A tryptophan on one helix is the landmark of this site on a DUF317 domain-containing protein from the Terrabacteria group. Nearby lie a second tryptophan, several leucines and arginines, and a threonine-bearing loop. The binder is a 71-residue minibinder. Every structure and binding outcome described here is computed, not measured.

Target sequence: MVEGVAVPEDGERARPGVDPNSPGNGSPLFAALYGQLAPHPWRDPADDRDAYVYFHERSLALGWLSDVGAPRLWGMNDAGHEHPFADDTSLVTWFQVGLELAGADRPLTTLPTQPFLRCATEATQRLGTLNLSAVQLLLPVRDLAAVLAPEPALSPSLLTAGWFTPGDPRERATVRITLDSGRVPAVPAVAATLREQLDRADQDVFRCGEHSRGDHDPLTTRPPLSDQFWEGPPGHRVTFAGTLSEWSPDALGWLGGFLAELCARNGITTPVLLTASRTA

Starting binder: MSDLADVEFKEFNEKAEELKEEYGPKNVRPMASVASLESEDTLYFFGVLEVRDPDTGEKFDVNVEEYVELN

Predicted complex (target, then binder):
Amino acid sequence: MVEGVAVPEDGERARPGVDPNSPGNGSPLFAALYGQLAPHPWRDPADDRDAYVYFHERSLALGWLSDVGAPRLWGMNDAGHEHPFADDTSLVTWFQVGLELAGADRPLTTLPTQPFLRCATEATQRLGTLNLSAVQLLLPVRDLAAVLAPEPALSPSLLTAGWFTPGDPRERATVRITLDSGRVPAVPAVAATLREQLDRADQDVFRCGEHSRGDHDPLTTRPPLSDQFWEGPPGHRVTFAGTLSEWSPDALGWLGGFLAELCARNGITTPVLLTASRTA
Amino acid sequence: MSDLADVEFKEFNEKAEELKEEYGPKNVRPMASVASLESEDTLYFFGVLEVRDPDTGEKFDVNVEEYVELN
């Protein structure tokens, strides 16, 4: 076995976007966290537990990780710190899970993006103090029930929007939210409709100010995923500039689920890459 | 179609109120949910409540599963 090289081993973790050995449907839930991580000064330098171990332990302890005979939110696939497809040196950690409740006879009405980002952030915070500057989520839109029945329907995320109602307006953060459909122009094709739906939605988690269709946004971070894995490269996107109720995994996760539902209702069946970045 | 607009997560809300009575309303908040169609008429809901113990400052999560009938 070669240390640090993930090649010919049973029990070794799959590398996201390169070797998706999950038996899943090719629609994994993936997150990348960007920013700065200042290791805790009290951590033993010989402690080799990493983001994978902490995420696995946390999701198991919370009862979110599926076990034998008891499907839950997800099955563990892989996680790590460095990634061979990462172009951005601010990548801190990444996480990939297989959605366990999704299936032909049990389609999802919401994605578990909020508990996923919370668990990912908490796992990362065991390693050090995290200053999060951006998040990427790969949204498996095709697993949503709205794809199967594209009639207008209530977005299930709106039923829980009040859970993230800000108590302190000073916590609102200025953000940019980019949705990218990769090599297929599905997102730009519905960009105006997405904006209208955002404006009319009964929620206060994300307030959109301006939007643009930007194939040339120089701040778009390429995801640490092979193009084949998520149907990349990135290039077909809409960016919403606005404010988020708080810069937190809970609000970002809620927004990810909500935007995935809007994409599904607009007939998008490809994976959608969400990039969220704090601009102030 | 408005079937989801009429959905009530009764068990989840009752659990939230029970915990708010025990730990105080500022120490309980809903944190996460996932829903999936069990059938044309039934929604499976899995929700998470975060609780902070005001005496210790420790946080823990309470999972609530329920089946909700759709019209």

At the start, the binder's first strand runs along the target, with backbone hydrogen bonds to target Thr109, Thr110 and Gln114. Binder Phe12, Pro30 and Ser33 rest against the landmark, Trp163, while the second and third strands cover target Trp64 and Leu62. Each variant is compared with the working design, the best one up to that point.

With p.Met31Leu and p.Ser36Glu, both in the first strand, predicted binding is reduced. Binder Met31 lay against target Arg118, and Ser36 against target Leu108. The variant cannot be placed reliably, so its contacts are unknown and neither substitution can be singled out.

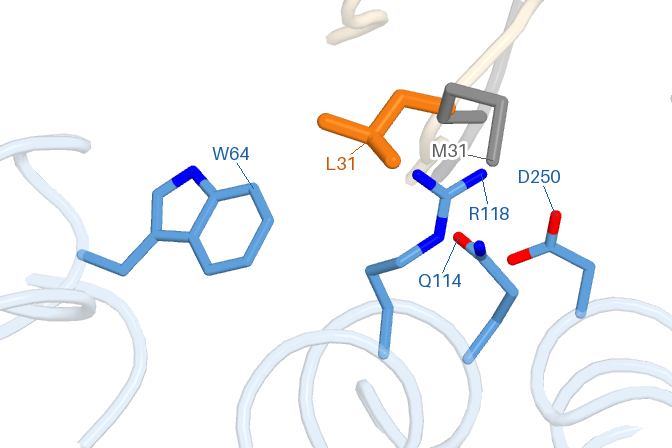
Binder p.Met31Leu near target Gln114 and Arg118, with the old side chain gray, the new one orange and target residues blue. Here and below, any dashes link polar atoms that lie close in one sampled model; a bond that most other predictions lack is treated as absent in the text.

The substitution p.Ser36Gln leaves predicted binding essentially unchanged. The longer amide gives up target Leu108, lies along Arg106 and hydrogen-bonds to the backbone of Leu101 and Arg106. These bonds may only repay the cost of shedding water, and the starting binder remains the working design.

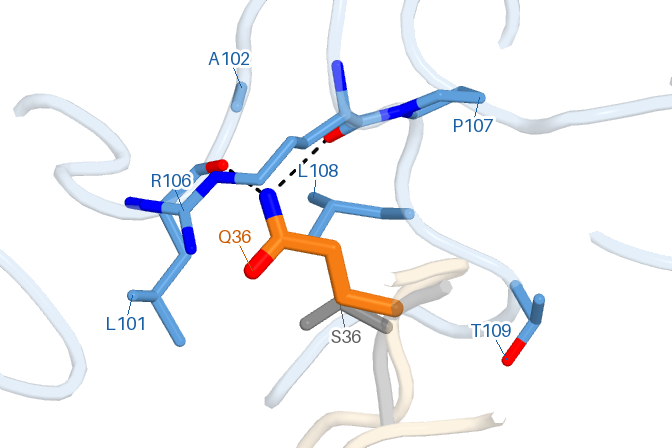
Binder p.Ser36Gln among target Leu101, Arg106 and Leu108.

Combining p.Phe12Tyr, p.Met31Gln, p.Ala32Leu and p.Asn63Phe is computed to be unfavorable. The original residues touched target Trp163, Arg118, Pro115 and Leu62, respectively, so much of the interface changes at once. No trustworthy pose emerges to show which change matters, and the set is dropped.

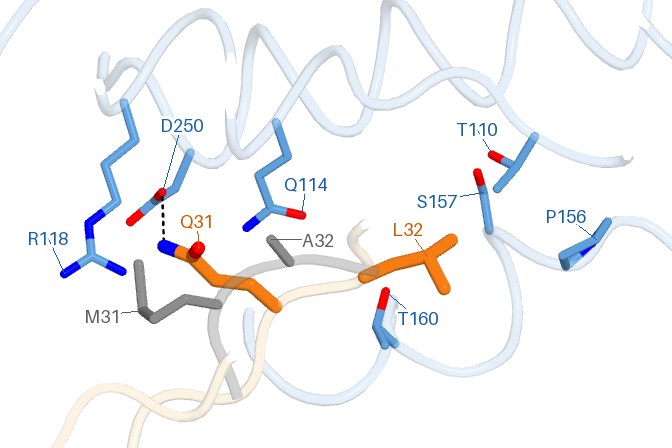
Binder p.Met31Gln and p.Ala32Leu near target Gln114 and Arg118.

For p.Met31Tyr with p.Ser36Leu, predicted binding is stronger. Binder Tyr31 keeps methionine's contact with target Arg118 and its backbone bond to Gln114, and also reaches Trp64. A flat ring plausibly suits a spot between an indole and a guanidinium group. Binder Leu36 meets target Leu108 as serine did, now with a hydrophobic side chain, while binder Ala32 loses its backbone bond to Gln114. Either substitution could supply the gain, and both enter the working design.

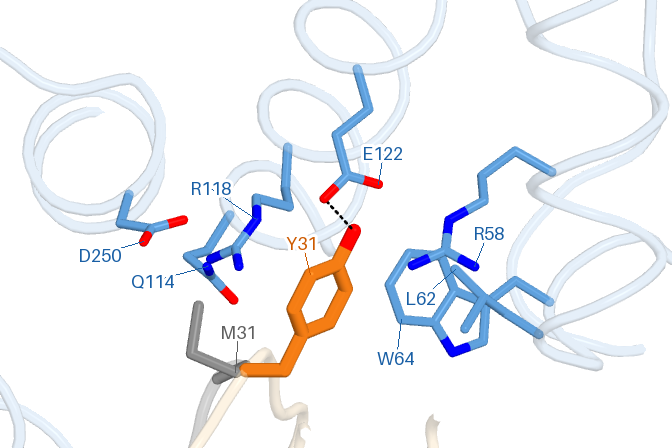
Binder p.Met31Tyr among target Trp64, Gln114 and Arg118.

The pair p.Ala32Gly and p.Phe46Lys is expected to help. Alanine's contacts with target Gln114 and Pro115 give way to a restored backbone bond to Gln114, perhaps because glycine lets the strand settle closer. In the second strand, Lys46 loses phenylalanine's contact with target Leu73 but stays against Trp64 and hydrogen-bonds to the Leu62 backbone, which binder Asn63 releases. Binder Tyr31 gains a hydrogen bond to target Arg58, and binder Tyr44 meets target Pro71. Both substitutions are kept.

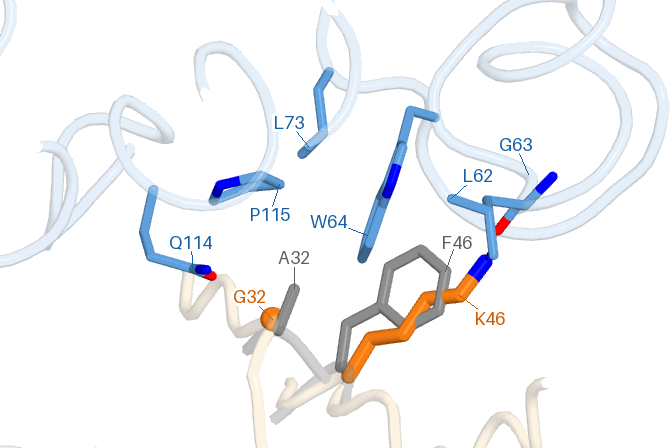
Binder p.Phe46Lys and p.Ala32Gly with target Leu62, Trp64 and Gln114.

With p.Leu37Tyr alone, predicted binding is improved. This first-strand position keeps its backbone pairing with target Pro107 and its contact with Thr109, but trades Val147 for packing against Pro107. Aromatic rings sit well on proline, which may explain the gain, though binder Val48 also picks up target Leu62. Tyr37 is carried forward.

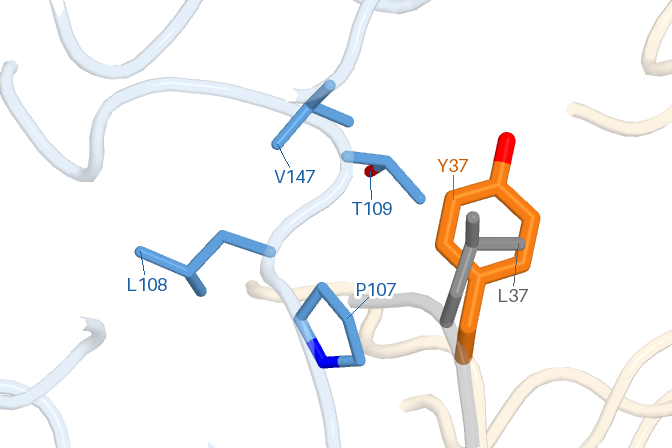
Binder p.Leu37Tyr beside target Pro107, Thr109 and Val147.

Introducing p.Phe12Leu and p.Leu36Glu makes predicted binding much weaker. Leu12, in the binder's second helix, still touches target Trp163. Glu36 only grazes target Arg106 and Thr109, whereas leucine lay against Arg106 and Leu108. Binder Ala35 loses a backbone bond to target Thr109, and binder Tyr37 and Tyr44 leave target Pro107 and Pro71. The strand appears to loosen, but this variant cannot separate the two causes, and neither is kept.

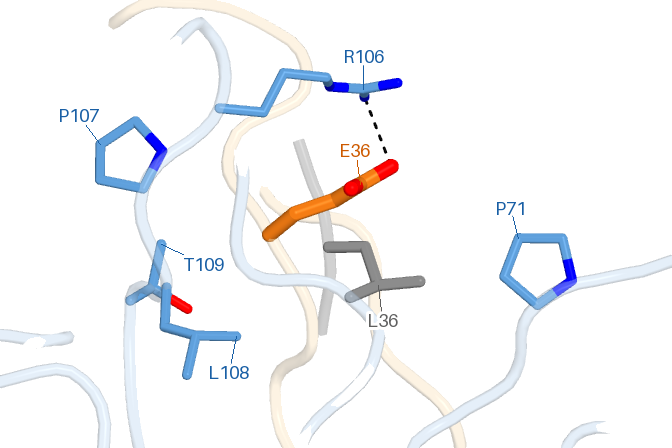
Binder p.Leu36Glu near target Arg106, Leu108 and Thr109.

The third-strand substitution p.Asp61Glu is computed to be strongly unfavorable. Both acids form a salt bridge with target Arg58 and touch Leu62. Elsewhere, binder Gly32 loses its bond to target Gln114 and binder Val48 leaves Leu62, while binder Leu4 and Tyr31 gain packing. The extra methylene may nudge the sheet out of place, though the contacts hardly explain so large a loss. Asp61 stays.

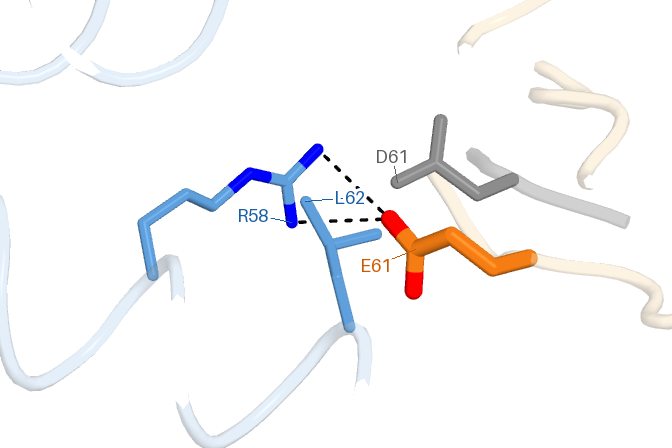
Binder p.Asp61Glu with target Arg58 and Leu62.

Together, p.Pro30Ile, p.Ser33Ile, p.Leu36Glu and p.Val48Ala are computed to be favorable. The binder shifts on the target. Ile30 stays against target Trp163 and adds a backbone bond to Arg118; unlike proline, it has an amide hydrogen to offer. Ile33 extends serine's contact with Trp163 to target Thr160 and Phe164, and its backbone bonds to Gln114. Isoleucine favors strands and plausibly suits this aromatic patch.

In the same variant, Glu36 moves from leucine's partners to target Thr110, and Ala48 scarcely reaches target Leu62 and Trp64, which valine covered. Binder Tyr31 gains packing on both and on Arg58. Binder Arg29 loses its salt bridges to target Glu246 and Asp250, and binder Leu4 leaves target Pro156. All four substitutions join the working design, with the credit undivided.

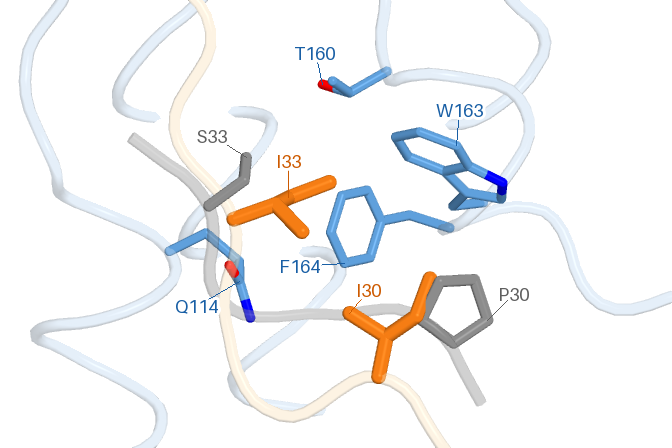
Binder p.Ser33Ile and p.Pro30Ile with target Thr160, Trp163 and Phe164.

Under p.Tyr31Lys and p.Glu65Ile, predicted binding is sharply reduced. Binder Tyr31 hydrogen-bonded to target Arg58 and Glu122 and lay against Leu62, Trp64 and Arg118, whereas binder Glu65 only brushed target Pro71. Losing the ring and placing a positive charge near two arginines is the likelier cause, but the variant has no dependable pose to confirm it. The pair is rejected.

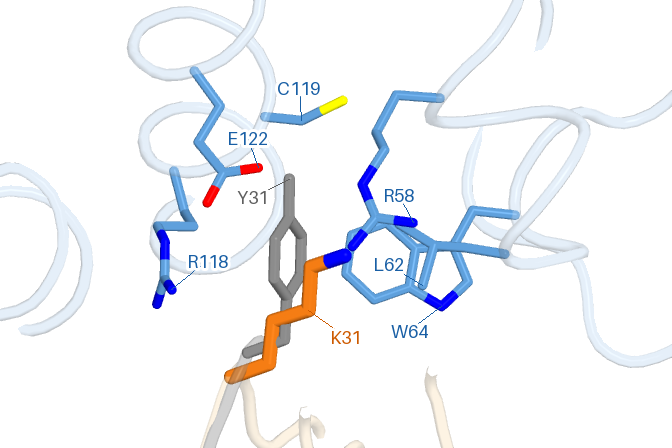
Binder p.Tyr31Lys, laid onto the earlier design's pose, among target Arg58, Trp64, Arg118 and Glu122.

On its own, p.Phe12Leu is expected to hurt considerably. Leucine still touches target Trp163, but binder Phe45 loses that tryptophan and binder Tyr37 loses target Ala149, while binder Ala35 gains a backbone bond to target Thr110. The larger aromatic ring probably fits the indole better or supports neighboring binder residues. Phe12 is retained, and its removal could also account for the earlier loss alongside p.Leu36Glu.

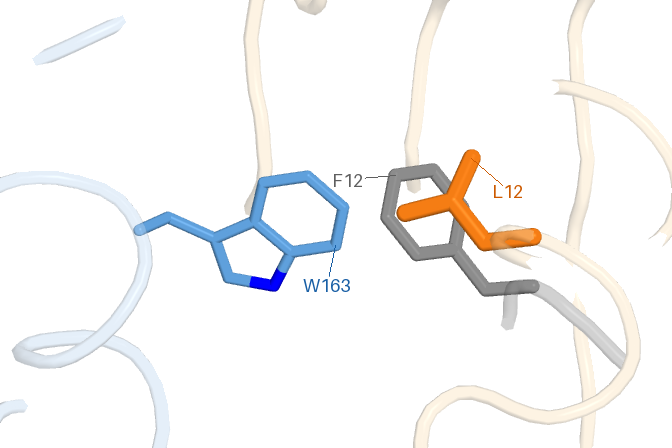
Binder p.Phe12Leu beside target Trp163.

When p.Asp6Gly accompanies p.Phe12Leu, predicted binding is again far weaker. Position 6, in the binder's first helix, has no lasting target contact with either residue. Leu12 touches target Trp163, but binder Ile33 and Phe45 both lose it, despite a salt bridge gained between binder Glu50 and target Arg118. The result resembles p.Phe12Leu alone, and the working design stands.

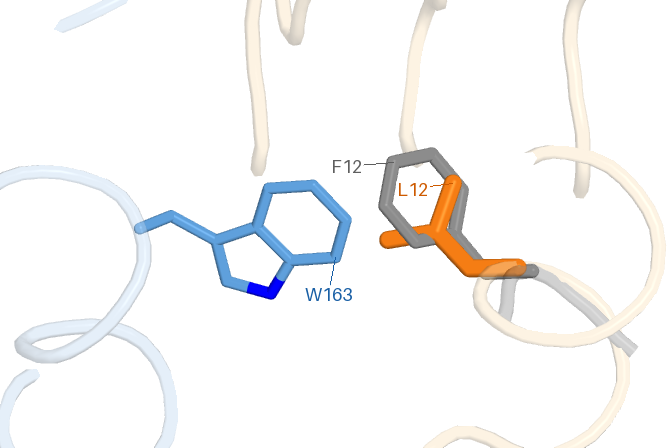
Binder p.Phe12Leu and target Trp163 in the variant that also carries p.Asp6Gly.

The set p.Leu4Gln, p.Glu38Gln, p.Glu50Tyr and p.Asn63Val is computed to be highly unfavorable. It removes the leucine covering target Leu154 and Leu159, along with the acids that pair with target Arg106 and Arg58; binder Asn63 was only marginally in contact. Any of those losses could matter, but the pose is too uncertain to tell, and none of the set is adopted.

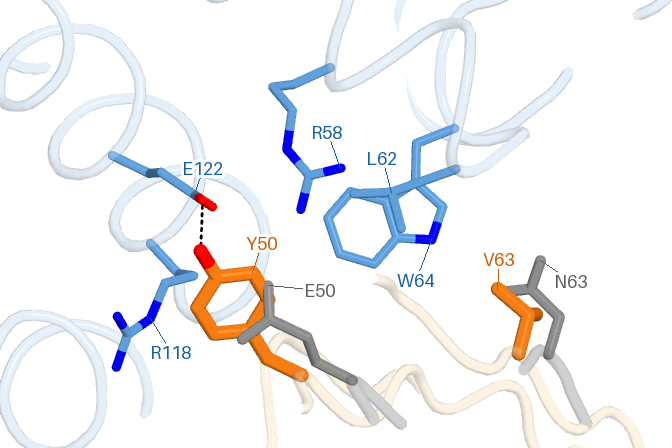
Binder p.Glu50Tyr and p.Asn63Val near target Arg58, Leu62 and Trp64.

With p.Phe45Leu and p.Lys59Val, predicted binding is about the same. Second-strand Leu45 loses phenylalanine's contact with target Trp163, and binder position 59 makes no steady contact before or after. Binder Val34 trades target Leu73 for Thr110, to which binder Ala35 gains a backbone bond. Phe45 therefore seems dispensable, so its lost contact is unlikely to explain the p.Phe12Leu results alone. The working design is unchanged.

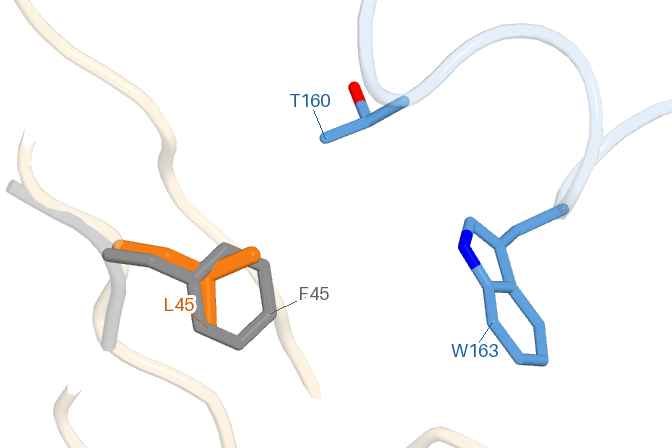
Binder p.Phe45Leu near target Thr160 and Trp163.

The best design overall carries p.Pro30Ile, p.Met31Tyr, p.Ala32Gly, p.Ser33Ile, p.Ser36Glu, p.Leu37Tyr, p.Phe46Lys and p.Val48Ala. Its predicted binding is far stronger than the starting binder's, and its interface is modelled with confidence.

Final binder: MSDLADVEFKEFNEKAEELKEEYGPKNVRIYGIVAEYESEDTLYFKGALEVRDPDTGEKFDVNVEEYVELN

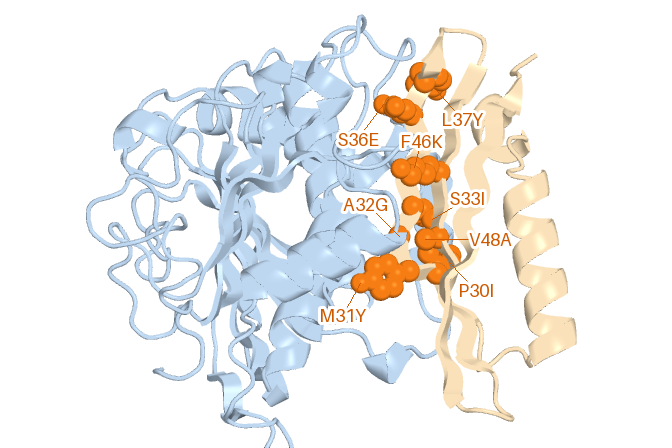
The final complex, with the target pale blue, the binder pale orange and side chains that differ from the start as orange spheres.

The predictions favor a binder strand that hydrogen-bonds through its backbone to target Thr109, Gln114 and Arg118, with hydrophobic side chains enclosing target Trp163. Single substitutions give the clearest support to three binder residues: Phe12 against Trp163, Tyr37 by target Thr109, and the short acid Asp61 at target Arg58. Grouped substitutions support Tyr31 among target Arg58, Trp64, Arg118 and Glu122, isoleucines at binder positions 30 and 33, and Gly32 with Lys46. Binder Leu4, Glu38 and Glu50 are worth keeping, though none is tested alone, while positions 36, 45 and 59 appear more tolerant. The predictions argue against leucine at binder position 12, glutamate at 61 and, less certainly, lysine at 31.